Student: Which surface of the target, a small secreted protein from Sordariomycetes, does this nanobody binder cover?

Target: MKFTTSLFALAAATGAVAAPSTPLEAVSMMVATPMWTIESMQRTCDKPDTTCTWNFKINTGSGAATACKYVVKASKNASQANGGPVKCGTFTVTSGWSGQFGPDNGFTTLSVVSNKKQIVYPSYTDKQVSGGKVVKPDQKYAPASLP

Starting binder: EVQLVESGGGVVQPGGSLRLSCAASGFVHTNYVMYWYRQAAGIERELIASILPSGLLLYVDSVKGRFTISRDNSENTMYLQMNSLRAEDTGLYYCARLDSSLLLLGLRNPEKHLYWGQGTLVTVSS

Backbone model:
Amino acid sequence: MKFTTSLFALAAATGAVAAPSTPLEAVSMMVATPMWTIESMQRTCDKPDTTCTWNFKINTGSGAATACKYVVKASKNASQANGGPVKCGTFTVTSGWSGQFGPDNGFTTLSVVSNKKQIVYPSYTDKQVSGGKVVKPDQKYAPASLP
Amino acid sequence: EVQLVESGGGVVQPGGSLRLSCAASGFVHTNYVMYWYRQAAGIERELIASILPSGLLLYVDSVKGRFTISRDNSENTMYLQMNSLRAEDTGLYYCARLDSSLLLLGLRNPEKHLYWGQGTLVTVSS
Repeated sequence: MKFTTSLFALAAATGAVAAPSTPLEAVSMMVATPMWTIESMQRTCDKPDTTCTWNFKINTGSGAATACKYVVKASKNASQANGGPVKCGTFTVTSGWSGQFGPDNGFTTLSVVSNKKQIVYPSYTDKQVSGGKVVKPDQKYAPASLP
Repeated sequence: EVQLVESGGGVVQPGGSLRLSCAASGFVHTNYVMYWYRQAAGIERELIASILPSGLLLYVDSVKGRFTISRDNSENTMYLQMNSLRAEDTGLYYCARLDSSLLLLGLRNPEKHLYWGQGTLVTVSS
């Protein structure tokens, strides 16, 4: 309902809406940690499993999202191989695969590092990315600062 | 600094339950691969469970169905609920975070590239 969602945030001592909205300075500015979104993550591997391509976008909430085509090659089992570093725009991407829970429960962790030394560590199970399906929902991360 | 503090260990009878806590500071725990390991006397540390940043959970067969990871993101704390405890579950329990500055080396040999807590002792005595 439009009229139930209208805010007439006004005036120091009153709940009455007698004037235009009180300047936005009366609303407490909340400082939020900027979240990065890894959008539309998809891994596609060729049939012999010698090349896996990770396609995704890096959205820092500032400017346009950066498209990334991150390729991991191996003589065999590229879907279980480590990769990088690879440049995606101003970002550097590296990844490692873990089989600690057996080959049927493998997972990959990526590092995505900006040119401002901020980093996120997206991770995906083999099951999440199997068959070239797009991971949903998109994954969000609070970036950490590198020294 | 990165710190991990385990708590909640104690003495229980077989079939009992305990909930372990792993309080993290110096990082946001939901951004990292987090682990639970345990170590019985005279044995190397044994991986038991993990939670991925996505919230997906992975367990070794010996604890699957009995142990559950959960987390409280407002407290930056990971939990291990341990049910149906057995004598062989006795040991020091550690939480750990992947050292992602060495991502390539860490994932190949993760046990050498983890940030560790100091451990909490669980004793299951008959």

Tutor: It covers strands and loops rich in aromatic residues. The binder's CDR2 loop lies against target Phe101, Phe107 and Tyr141, while CDR1 and CDR3 both reach target Tyr121. Numbering runs sequentially along each chain, without an antibody scheme. All structures and changes in binding here are predictions, not measurements.

Student: Each step is compared with the parent, the best design so far. What does S50Y+L56N do?

Tutor: Computed binding goes down. In CDR2, Tyr50 still meets target Phe101, while Asn56 stays against target Thr125 and trades leucine's packing with target Gln128 for a hydrogen bond. Binder Tyr35 and Leu58 lose their packing with target Gln100 and Phe107, respectively. Either mutation could be responsible.

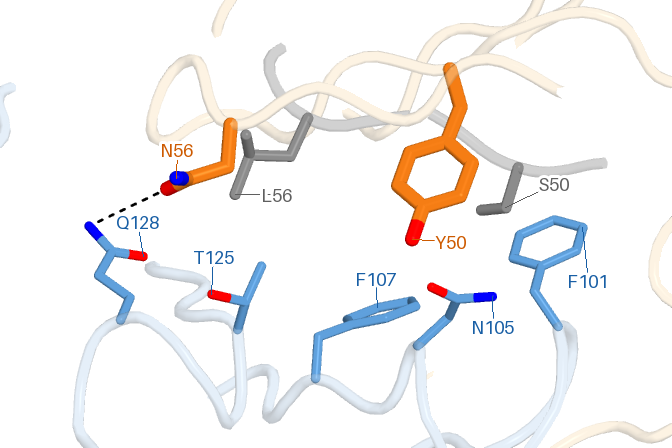
S50Y+L56N near target Phe101, Thr125 and Gln128, with old side chains gray, new ones orange and target residues blue. The close-ups each come from a single predicted structure, whose polar contacts are dashed; the description keeps to bonds found in a majority of the models.

Student: What about S54T?

Tutor: It is computed to be unfavorable. Ser54 in CDR2 only grazes target Ser123, Gln128 and Gln139. Threonine rests against target Gln139 and Tyr141, but the pose shifts and binder Tyr32 leaves target Tyr121. The added methyl may fit only by displacing the binder.

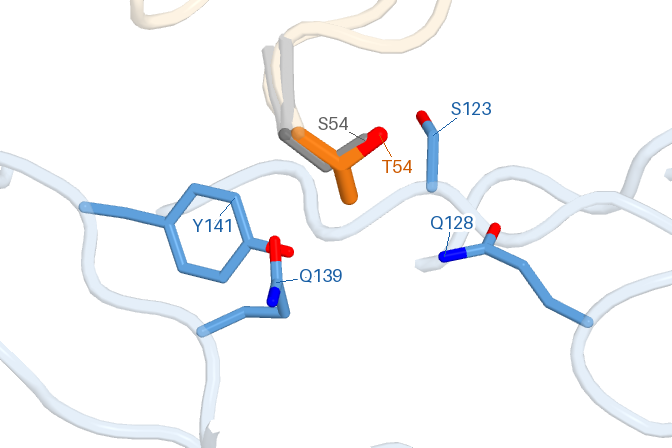
S54T near target Ser123, Gln139 and Tyr141, with the old binder overlaid on the new pose.

Student: And L104N, in CDR3?

Tutor: Computed binding is essentially unchanged, so the parent stays. Leucine skims target Asn82, Gly83 and Ser95, and asparagine just brushes target Thr94. With so little contact, there is probably little hydrophobic burial to lose.

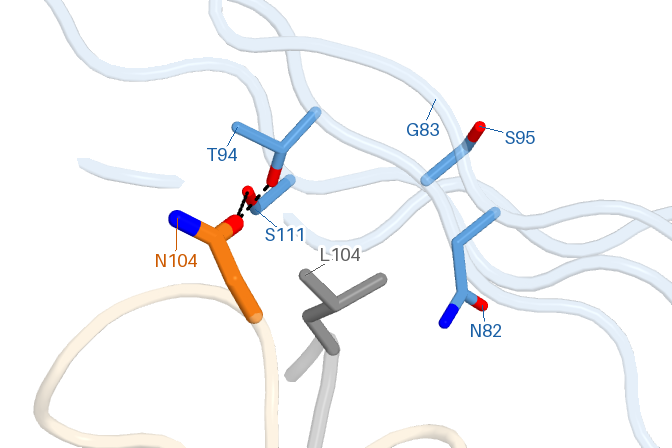
L104N near target Asn82, Gly83, Thr94 and Ser95.

Student: How does L58H fare?

Tutor: The calculation disfavors it. Histidine at this CDR2 position meets the same target residues as leucine, Phe101, Asn105 and Phe107, but the pose moves. A flat, polar ring may suit the phenylalanines less well than a pliable hydrocarbon does.

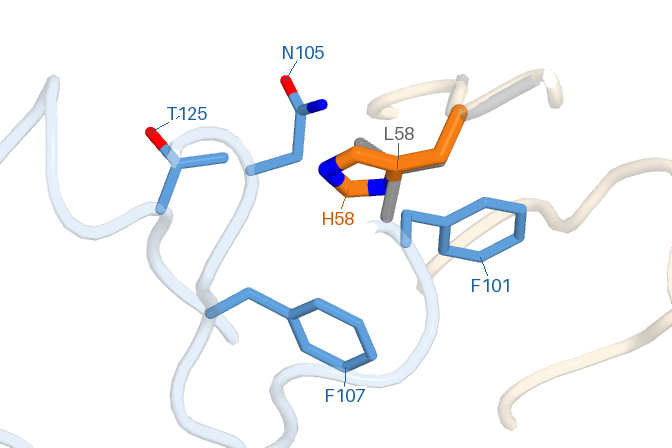
L58H near target Phe101, Asn105 and Phe107, with the old binder overlaid on the new pose.

Student: What happens with V28T+S101N?

Tutor: The pair is predicted to improve binding and becomes the parent. Position 28 in CDR1 has no lasting contact with the target as either residue. In CDR3, Ser101 lightly touches target Tyr121, and Asn101 has no steady partner. The contacts don't explain the gain, and neither mutation can be credited alone.

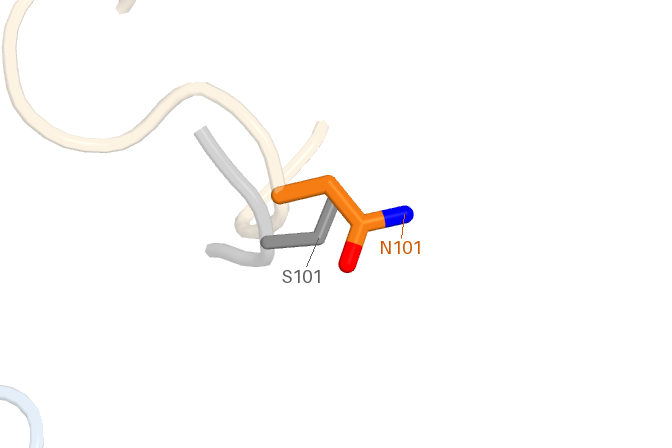
S101N, with no target residue close enough to draw.

Student: What does Y35S+S54N give?

Tutor: Computed binding goes down sharply. Tyr35 in CDR1 both leans on target Gln100 and hydrogen-bonds to it, whereas the much shorter serine does neither. Asn54 replaces serine's glancing contacts with a hydrogen bond to target Gln128, and the pose shifts. Losing the tyrosine is a plausible cost, though this step cannot separate the mutations.

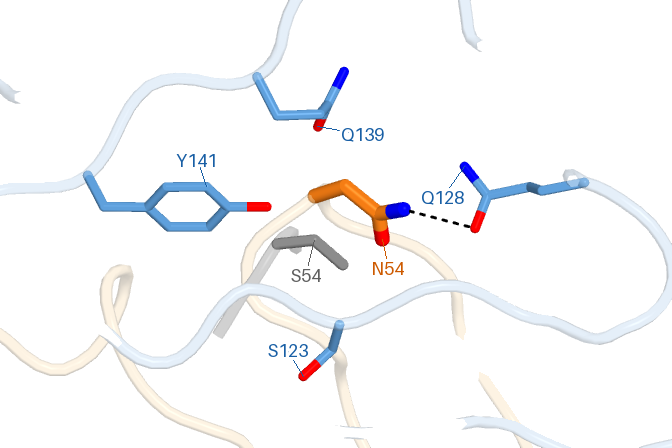
S54N near target Ser123, Gln128, Gln139 and Tyr141.

Student: And Y35G by itself?

Tutor: It is predicted to impair binding. The hydrogen bond and packing with target Gln100 vanish, and the binder adopts a different pose. Tyrosine may help orient this parent, and glycine could also loosen the binder's own backbone.

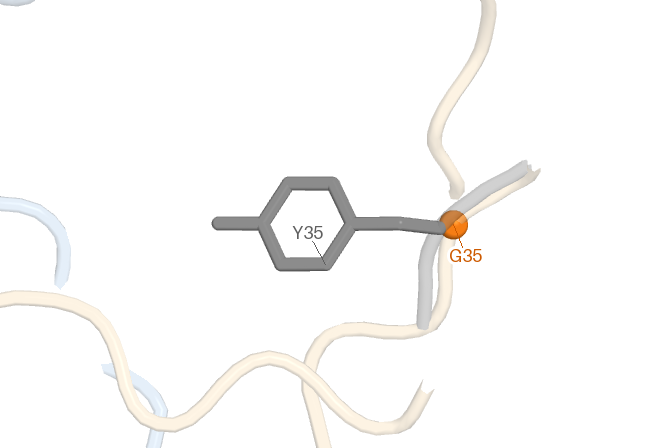
Y35G, with the old binder overlaid on the new pose and no target residue close enough to draw.

Student: What does S50Y do alone?

Tutor: It is strongly disfavored by the calculation. Binder Ser50 sits against target Phe101, but the tyrosine variant cannot be placed reliably, so its contacts are unknown. There may be too little room for a ring.

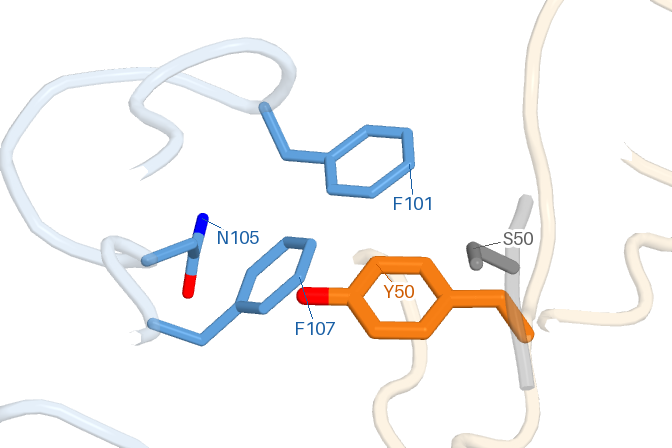
S50Y near target Phe101, Asn105 and Phe107.

Student: How about S50L?

Tutor: That is computed to be very unfavorable. Leucine reaches target Phe107 as well as Phe101, and the pose shifts. Binder Asn101 and Leu105 gain contacts, but binder Pro53, Ser100 and Leu103 lose target Tyr141, Tyr121 and Thr109, respectively. Together with the tyrosine result, this suggests that position 50 needs to be small for the rest of the interface to settle.

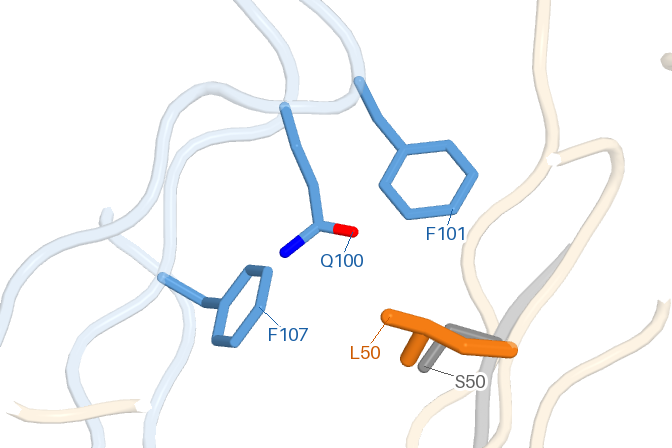
S50L near target Gln100, Phe101 and Phe107.

Student: What comes of L52W+L56S?

Tutor: Computed binding goes down a long way. In the parent's CDR2, Leu52 lies against target Phe107 and Ser123, and Leu56 against target Gln128. No trustworthy pose emerges for the variant. Crowding by tryptophan and lost packing with serine are both possible causes.

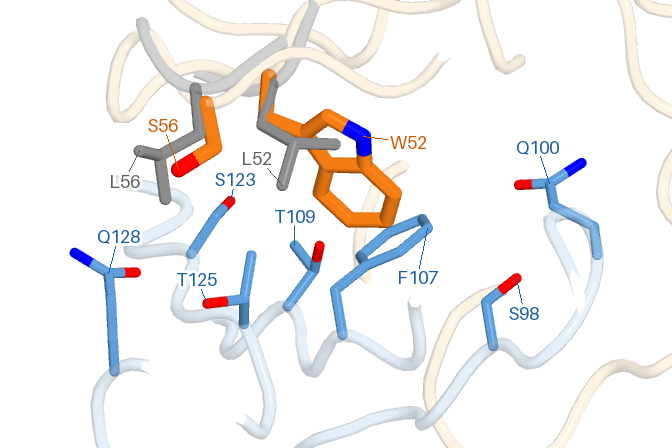
L52W+L56S near target Phe107, Ser123 and Gln128, with the variant overlaid on the earlier design's pose.

Student: And P53W?

Tutor: The calculation favors it, and it is carried forward. Pro53 in CDR2 contacts target Tyr121 and Tyr141; tryptophan keeps both and adds target Val120. Its broad ring probably covers this hydrophobic patch more fully. The pose shifts, bringing binder Leu56 against target Ser123, Tyr124 and Thr125. Meanwhile binder Leu52 leaves target Ser123, and binder Tyr35 lets go of target Gln100, so that interaction appears dispensable in the new pose.

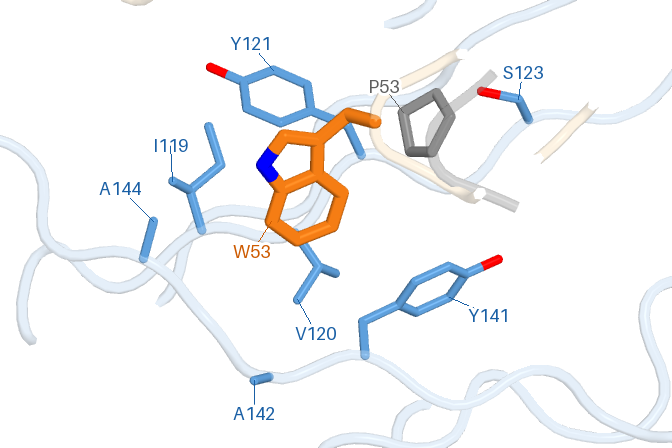
P53W near target Val120, Tyr121 and Tyr141.

Student: What is the result of L56F+R108Q?

Tutor: It is predicted to impair binding severely. Binder Phe56 keeps target Ser123 and Thr125 but loses Tyr124. In CDR3, Gln108 retains arginine's hydrogen bond to the backbone of target Trp97 but drops the one to target Asn82. Hydrogen bonds also disappear between binder Ser54 and target Ser123, and between the backbone of binder Tyr59 and target Asn105. This step alone cannot divide the blame.

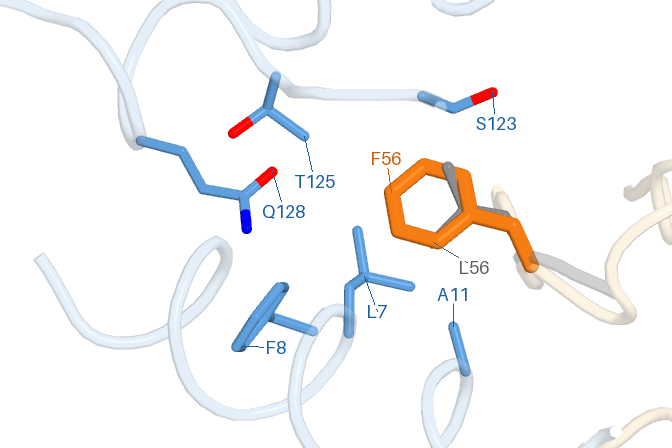
L56F near target Ser123, Thr125 and Gln128, with the old binder overlaid on the new pose.

Student: What about just L56F?

Tutor: Computed binding again goes down steeply, so this mutation is enough for a large loss. Phenylalanine meets target Thr125 and Gln128, giving up leucine's contacts with target Ser123 and Tyr124. The pose moves, and binder Ser54 again loses its hydrogen bond. The rigid ring seems to fit this strand less well than branched leucine, although both are hydrophobic.

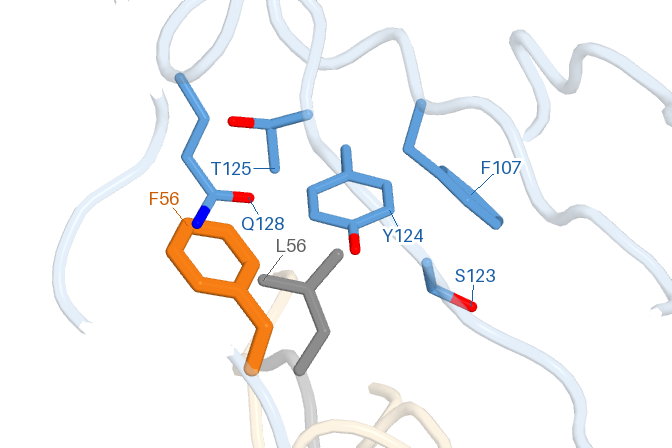
L56F near target Ser123, Tyr124, Thr125 and Gln128.

Student: How does S54T+L58I compare?

Tutor: It is computed to be highly unfavorable. In the parent, binder Ser54 hydrogen-bonds to target Ser123 and nestles against it and Tyr141, while binder Leu58 covers target Phe101 and Phe107. The variant's placement is too uncertain to read contacts from. Both new side chains branch next to the backbone, which may disturb a close fit, but their separate effects here are unknown.

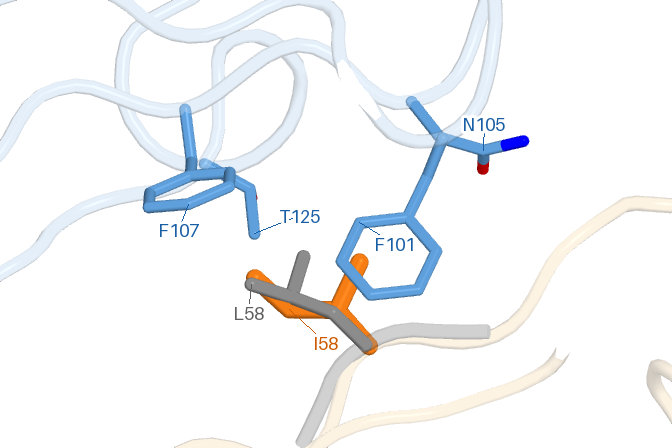
L58I near target Phe101, Asn105 and Phe107.

Student: And R108Y?

Tutor: Computed binding goes up, and the mutation is kept. Arginine's hydrogen bonds to target Asn82 and the Trp97 backbone go, and tyrosine finds no lasting partner. Binder Leu107 also loses its backbone hydrogen bond to target Gln100 and its packing with target Thr109. However, binder Asn101 and Leu102 now meet target Tyr121, and binder Leu105 reaches target Thr94. The benefit may be indirect, through a rearranged CDR3.

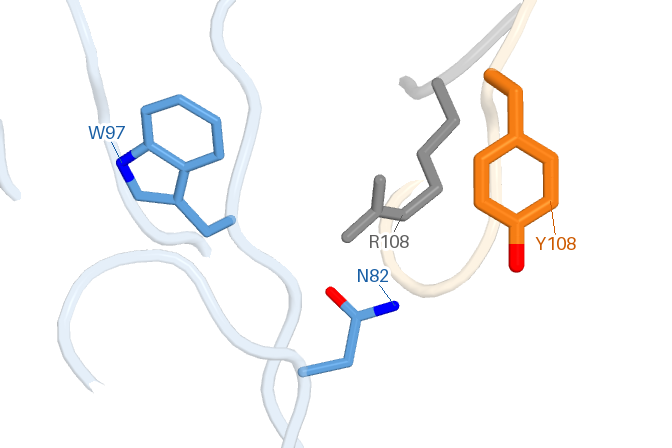
R108Y near target Asn82 and Trp97.

Student: Which design is best overall?

Tutor: The one carrying V28T+P53W+S101N+R108Y. Its predicted binding is far better than the start's, and its interface is modelled with confidence.

Final binder: EVQLVESGGGVVQPGGSLRLSCAASGFTHTNYVMYWYRQAAGIERELIASILWSGLLLYVDSVKGRFTISRDNSENTMYLQMNSLRAEDTGLYYCARLDSNLLLLGLYNPEKHLYWGQGTLVTVSS

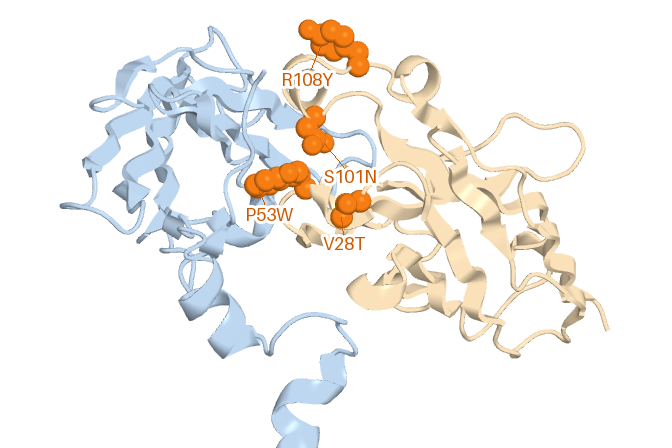
The final complex, with the target pale blue, the binder pale orange and side chains that differ from the start as orange spheres.

Student: So what does this target want from a binder?

Tutor: The predictions favor closely fitted hydrophobic cover for its aromatic surface, mostly from CDR2. That means a large aromatic at binder position 53, over target Val120, Tyr121 and Tyr141, and leucine at binder position 56, along target Ser123 to Thr125. Binder Leu52 and Leu58 cover target Phe107, and Leu58 joins framework Leu47 and Val60 around target Phe101. Small serines suit binder positions 50 and 54, the latter hydrogen-bonding to target Ser123.

In CDR3, the favored arrangement puts Asn101 and Leu102 against target Tyr121, and Leu105 across target Thr94, Ser95, Thr109 and Leu110. Tyrosine is preferred to arginine at binder position 108, despite lacking steady contact.

On the binder, the predictions argue against bulk at 50, threonine at 54, phenylalanine at 56, histidine at 58 and, at least before Trp53 is present, stripping away the side chain of Tyr35.